Scientist: The target is a UPF0033 domain-containing protein from Gammaproteobacteria, possibly just one domain of it, and the binder is a nanobody.

Target: MKDKSLKIDVRKLPCPLPLLKMKQALNKAEEGDKIVVLATDPASQRDFRSFITQTNHLLTVKKVGNEFHFTVIKQS

Starting nanobody: QVQLVESGGSLVQPGGSLRLSCAASGRTSRIAVTGWFRQAPGKEREFVAAINFIDETTNYADSAKGRFTLSRDNTKNTVYLQMNSLKPDDTAVYYCAAARTAGEILLESDVDYWGQGTQVTVSS

In silico complex, binder last:
């Protein structure tokens, strides 16, 4: 399966918009697709983890400057 | 679920080397990070090293840098911790740990699956 990559910019957006946009991208994604989400709201780490642990998807986060860069892998 | 089985713990002399293995089985596709913690007698469990499966980066505690190397054999769902230049202070039960989500570091509170532990004793 060929990976697809999508970048979603939600910097300067407050909760719950980063999570909602990530969910929308996941709904359209296919198995193995990579979704990169750029956020600045610190609450996004807790929000994304809380949601992802209820799914089969994978999540990692990296802090880049004052931003959080999440990578989500779609898995069913 | 996911089961983690450690192996390789042993008695070794100071300056010696050991390789620990952590074999994962079950629904391993949900694992984003695997790593190692250790707990010495009378101390709290502390982070040693972790490998992030999504970006393939590794992270080491300061006490492990330069002496321990974490590697992965994805075909066997196995993570290895190569420990060199062992010191008496490294004596501990070493636990394999896995989490379904990864941050910049692997926090104990984020661990979803633990192994039973393997004893490493460094003594002359």
């Amino acid at each position: 399966m060929k990976d697809k990559s999508l970048k979603i910019d939600v910097r300067k957006l407050p909760c719950p918009l980063p999570l909602l946009k990530m969910k929308q991208a996941l709904n359209k994604a296919e198995e193995g697709d990579k979704i990169v989400v750029l956020a600045t709201d610190p609450a996004s780490q807790r929000d994304f983890r809380s949601f992802i642990t209820q799914t089969n998807h994978l999540l990692t986060v990296k802090k880049v400057g004052n931003e959080f860069h999440f990578t989500v892998i779609k898995q069913s | 679920q996911v089961q983690l089985v450690e192996s390789g713990g042993s008695l070794v002399q100071p300056g010696g080397s050991l390789r620990l293995s952590c074999a994962a089985s079950g629904r391993t596709s949900r694992i984003a990070v695997t790593g190692w913690f250790r707990q010495a007698p009378g101390k709290e469990r502390e982070f040693v090293a972790a490998i992030n499966f999504i970006d393939e980066t590794t992270n080491y505690a300061d006490s492990a840098k330069g002496r321990f190397t974490l590697s992965r054999d994805n075909t066997k769902n196995t993570v290895y911790l190569q420990m060199n230049s062992l010191k008496p202070d490294d004596t501990a039960v070493y636990y394999c740990a896995a989490a379904r989500t990864a941050g910049e570091i692997l926090l104990e509170s984020d661990v979803d699956y633990w192994g039973q532990g393997t004893q490493v004793t460094v003594s002359s």

Where does it sit?

Colleague: Against a helix carrying the target's Arg49, Ile52 and Thr53, the loop after it, and strands including Leu58 to Lys63. Nanobody numbering is simply sequential. All structures and outcomes here are computed, with no experimental confirmation.

Scientist: Take the nanobody's Arg30 to Lys in CDR1 with Ser109 to Arg in CDR3. Is the effect on affinity positive, negative or null?

Colleague: About null, as predicted. Arg30 hydrogen-bonds to the target's Asn56 and Thr55 backbone, while Ser109 has no steady partner. The variant's placement is uncertain, so I can't say whether lysine takes over those bonds. Neither swap stays.

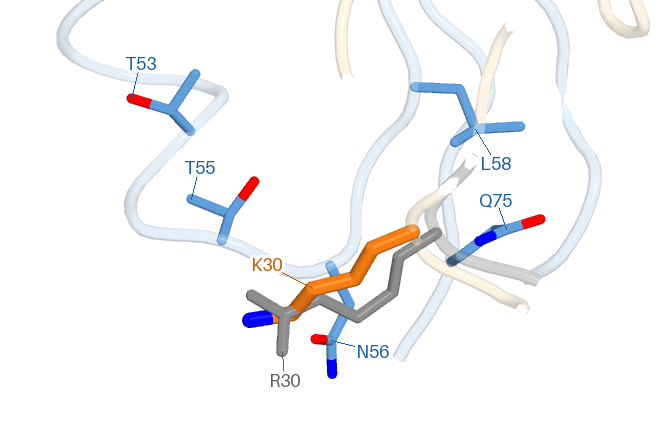
Arg30 to Lys near the target's Thr55 and Asn56, with the old side chain gray, the new one orange and target residues blue. Dashes in these pictures mark polar contacts in a single prediction; the discussion ignores those that don't recur across predictions.

Scientist: Should Glu104 to Tyr, in CDR3, go into affinity maturation?

Colleague: No, it is predicted to undermine binding. Glutamate lies against the target's Lys63 and hydrogen-bonds to its backbone. A bulky, neutral ring may suit that lysine-rich stretch less well, though the variant has no reliable pose to check.

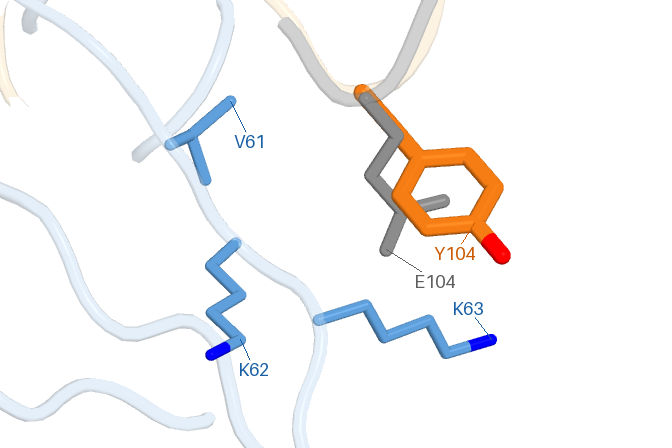
Glu104 to Tyr beside the target's Val61, Lys62 and Lys63.

Scientist: Would Asn52 to Ser in CDR2, with Ala102 to Tyr in CDR3, leave binding unaffected?

Colleague: No, modelled binding drops. Asn52 hydrogen-bonds to the target's Thr60, and Ala102 pairs backbone to backbone with its Leu59 and Val61. Serine might fall short, or tyrosine might crowd the pairing, but the pose is uncertain and the swaps can't be separated.

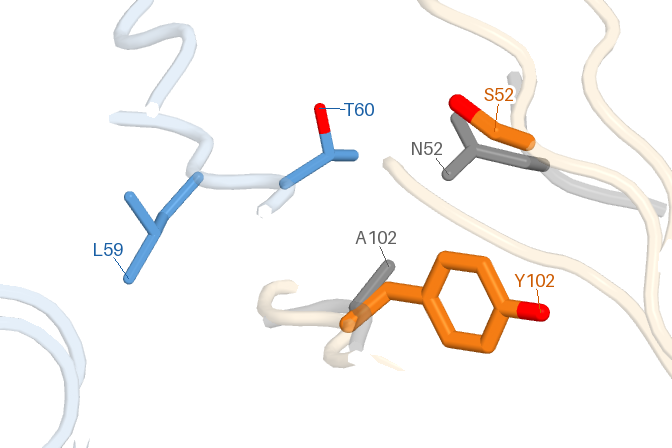
Asn52 to Ser and Ala102 to Tyr near the target's Leu59 and Thr60.

Scientist: Briefly, what do Arg100 to Phe and Gly103 to Ile, both in CDR3, do to binding?

Colleague: They impair it, in the prediction. Arg100 hydrogen-bonds to the backbone of the target's Thr53 and Thr55, which a phenyl ring cannot do. Gly103 only grazes the target's Thr60 and Val61, and isoleucine would stiffen the loop. Without a trustworthy pose, either could be responsible.

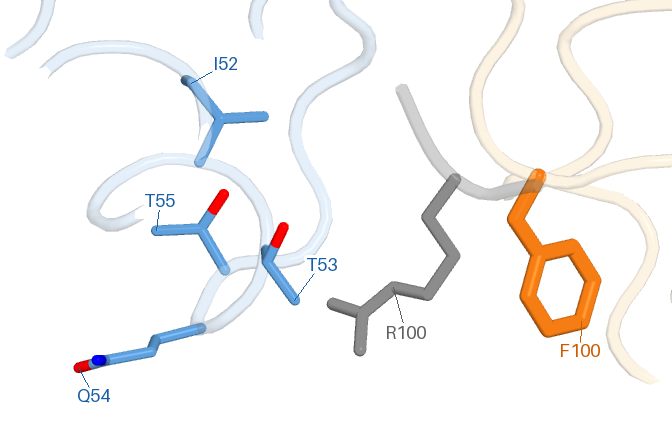
Arg100 to Phe near the target's Ile52, Thr53 and Thr55.

Scientist: If Ala32 to Arg in CDR1 were the only difference from the running best, would binding remain the same?

Colleague: No, it is expected to decrease. Alanine just brushes the target's Leu58 and Leu59. A long, charged side chain plausibly fits badly beside those leucines, although the model can't place this variant with confidence.

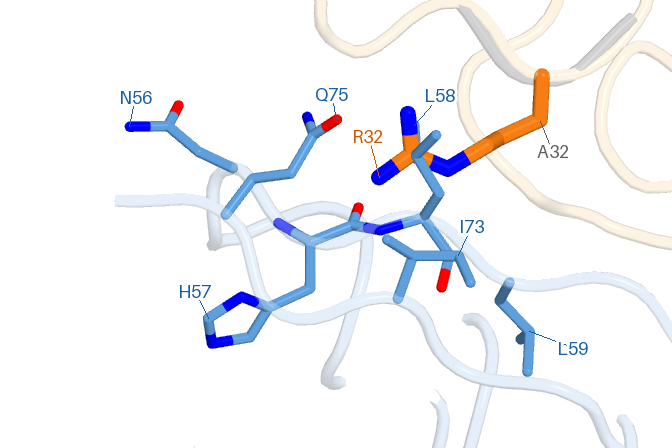
Ala32 to Arg, laid onto the earlier design's pose, near the target's Leu58 and Leu59.

Scientist: Does Thr101 to Ile, in CDR3, sacrifice binding strength?

Colleague: No, predicted strength improves greatly, making this the running best. Threonine hydrogen-bonds to the target's Arg49 and rests against it and Leu59. Isoleucine gives up the bond, keeps that packing and reaches the target's Ile52, probably filling a greasy patch more completely. Next door, the nanobody's Arg100 gains backbone pairing with Leu59 and a hydrogen bond to Ile52's backbone, though some CDR1 and CDR2 contacts slip.

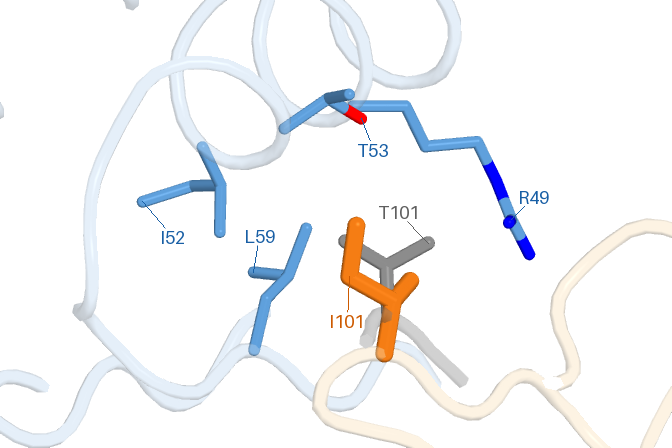
Thr101 to Ile among the target's Arg49, Ile52, Thr53 and Leu59.

Scientist: Is Gly103 to Arg positive, negative or null for affinity?

Colleague: Negative, by the prediction. Glycine hardly meets the target's Arg49 and Val61. Arginine settles against Val61 but brings its positive charge close to Arg49, and repulsion likely outweighs the added packing.

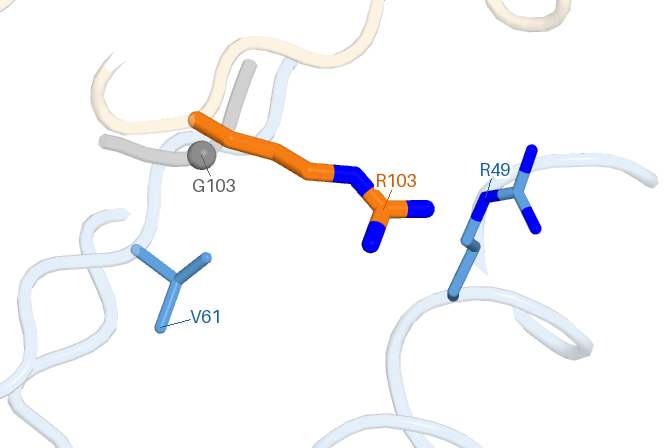
Gly103 to Arg beside the target's Arg49 and Val61.

Scientist: Should Asn52 to Val with Ile101 to Val go forward into maturation?

Colleague: No, the pair seems to weaken modelled binding. At nanobody position 52, both old and new residues only skim the target's Thr60. At 101, the shorter valine keeps the target's Arg49 and Leu59 but loses its Ile52. That could explain the drop, though neither swap is isolated.

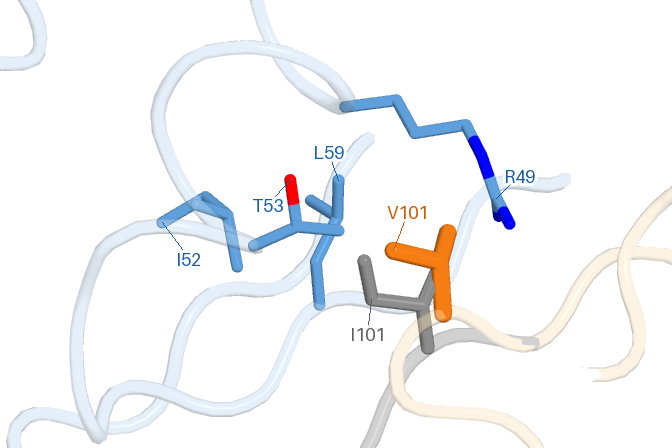
Ile101 to Val among the target's Arg49, Ile52 and Leu59.

Scientist: Is it true that Ile101 to Tyr would leave binding unaffected?

Colleague: Yes, the prediction is essentially unchanged. Tyrosine keeps the target's Arg49 and Leu59 and trades Ile52 for Val61, so one hydrophobic contact may compensate for another. Isoleucine stays.

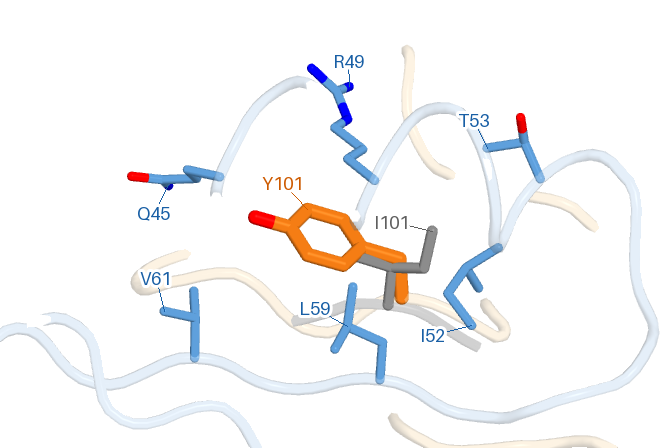
Ile101 to Tyr near the target's Arg49, Ile52, Leu59 and Val61.

Scientist: In short, Ile101 to Leu and binding?

Colleague: A large predicted loss. Leucine still touches the target's Ile52 and Leu59 but leaves Arg49, and the nanobody's Arg100 loses its bond to Ile52's backbone. Tyrosine loses that bond too without harm, so the missing Arg49 packing is the likelier cause. Leucine is isoleucine's size but branches farther out, which suggests shape matters here.

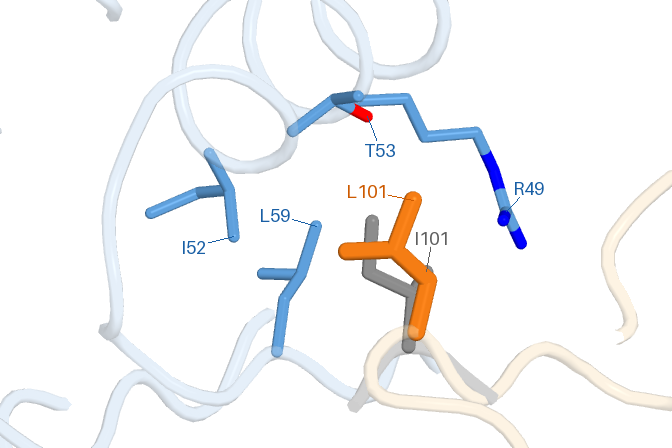
Ile101 to Leu among the target's Arg49, Ile52 and Leu59.

Scientist: With only Arg27 to His in CDR1 and Ala102 to Ser in CDR3 changed, would binding remain the same?

Colleague: No, it is predicted to increase, and both swaps enter the running best. Neither residue at 27 holds a steady contact, and serine keeps alanine's backbone pairing with the target's Leu59 and Val61. The gains appear nearby: the nanobody's Arg100 engages the target's Asn56 and His57, and Glu104 pairs with Val61's backbone. CDR3 may be better seated, but neither swap can claim that alone.

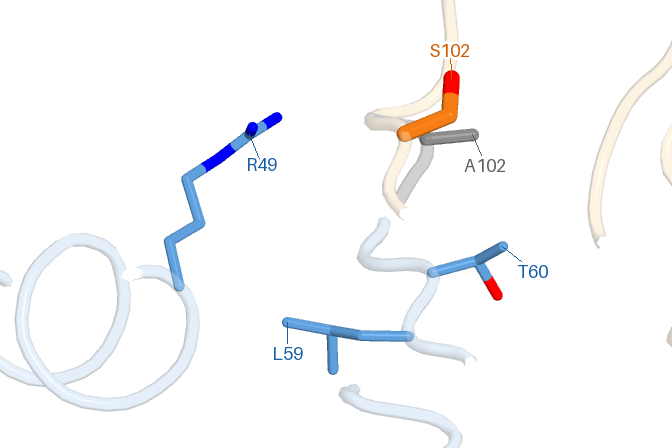
Ala102 to Ser near the target's Arg49, Leu59 and Thr60.

Scientist: Does Asp55 to Leu, in CDR2, cost binding strength?

Colleague: No, computed strength improves, and leucine is carried forward. Aspartate forms a salt bridge with the target's Lys62, whereas leucine leans on Thr60. The nanobody's Asn52 and Ser102 backbone also gain hydrogen bonds to Thr60, and Ile54 regains the target's Leu58. Salt bridges compete with water, so a closer fit along the strand may be worth more.

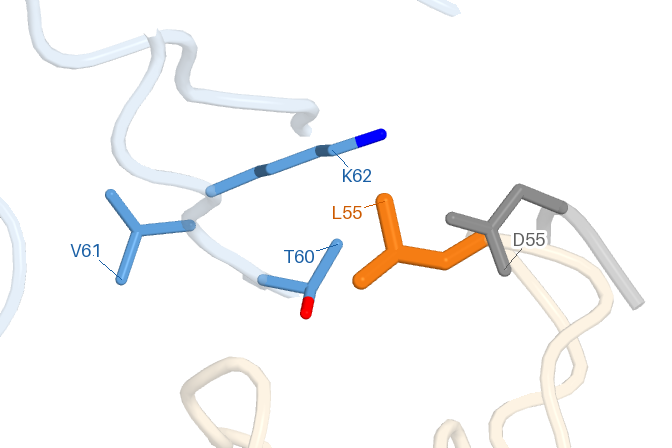
Asp55 to Leu beside the target's Thr60, Val61 and Lys62.

Scientist: Arg30 to Phe together with Ile101 to Phe: positive, negative or null?

Colleague: Strongly negative for predicted affinity. Phe30 still meets the target's Asn56 but loses arginine's current hydrogen bond to the Ser76 backbone. Ile101 by now covers the target's Arg49, Ile52, Thr53 and Leu59, while Phe101 keeps only Arg49. Lost packing is a plausible cause, but with tyrosine tolerated, we can't simply blame a ring at 101.

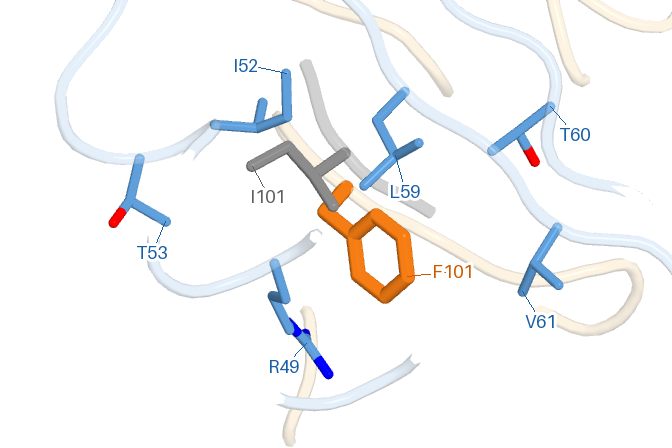
Ile101 to Phe near the target's Arg49, Ile52, Thr53 and Leu59.

Scientist: Does Ile101 to Asp belong in the maturation round?

Colleague: No, it badly undermines predicted binding. Aspartate makes a salt bridge with the target's Arg49 and still touches Leu59, but abandons Ile52 and Thr53. The bridge apparently can't repay the lost packing and the cost of partly burying a charge.

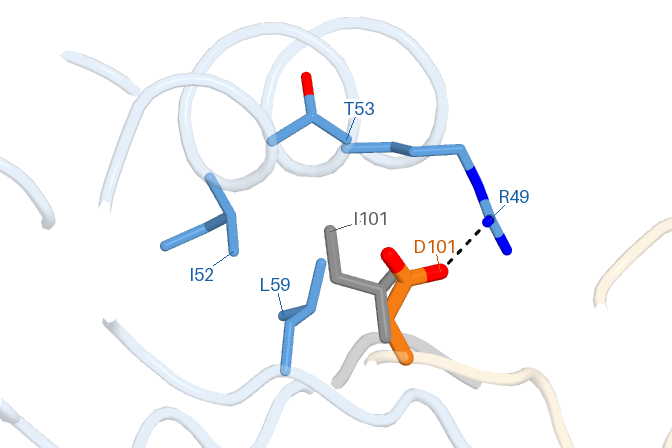
Ile101 to Asp among the target's Arg49, Ile52, Thr53 and Leu59.

Scientist: Would Ile101 to Lys leave binding as it is?

Colleague: No, modelled binding falls steeply. Lysine hydrogen-bonds to the target's Thr53 and keeps Leu59, but loses Arg49 and Ile52. With both charges faring poorly, this spot seems to need a well-fitted, uncharged side chain.

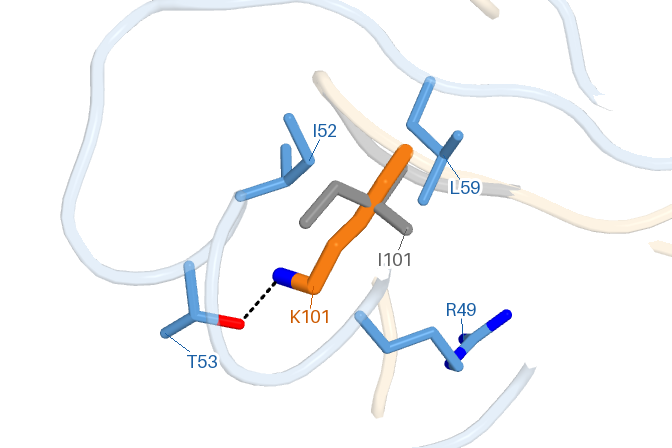
Ile101 to Lys among the target's Arg49, Ile52, Thr53 and Leu59.

Scientist: Briefly, Asn52 to Ile with Ile54 to Leu, both in CDR2?

Colleague: No real predicted effect, so the running best stands. Isoleucine replaces asparagine's hydrogen bond to the target's Thr60 with packing. Leu54 keeps the target's Leu58, Thr60, Thr71 and Ile73 and adds Leu59, while the nanobody's Ser102 loses its bond to Thr60. Gains and losses may cancel.

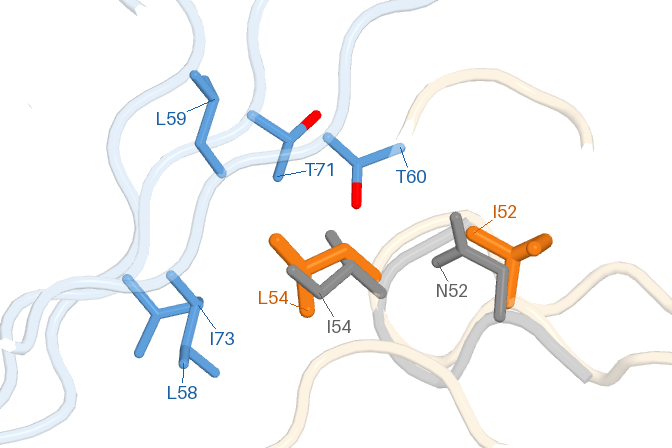
Asn52 to Ile and Ile54 to Leu near the target's Leu58, Leu59, Thr60, Thr71 and Ile73.

Scientist: Which design is best overall?

Colleague: The one combining Thr101 to Ile, Arg27 to His, Ala102 to Ser and Asp55 to Leu. It is predicted to bind far better than the start, with a confidently modelled interface.

Final nanobody: QVQLVESGGSLVQPGGSLRLSCAASGHTSRIAVTGWFRQAPGKEREFVAAINFILETTNYADSAKGRFTLSRDNTKNTVYLQMNSLKPDDTAVYYCAAARISGEILLESDVDYWGQGTQVTVSS

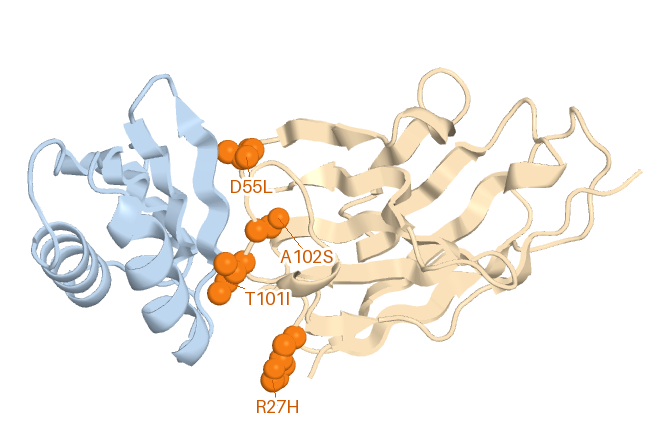
The whole final complex, with the target pale blue, the nanobody pale orange and side chains that differ from the start as orange spheres.

Scientist: So what does this target want from a binder?

Colleague: The predictions favor a CDR3 that pairs its backbone with the target's Leu59 and Val61, with small residues at nanobody positions 102 and 103. They favor isoleucine at 101, or about equally tyrosine, covering the target's Arg49, Leu59 and a hydrophobic neighbor. The nanobody's Arg100 bonds to the backbone where the helix ends, and Asp110 pairs with the target's Arg49. In CDR2, they favor aliphatic side chains at 54 and 55, lying on the strands around the target's Thr60. They argue against leucine or either charge at 101, arginine at 32 or 103, and tyrosine at 104.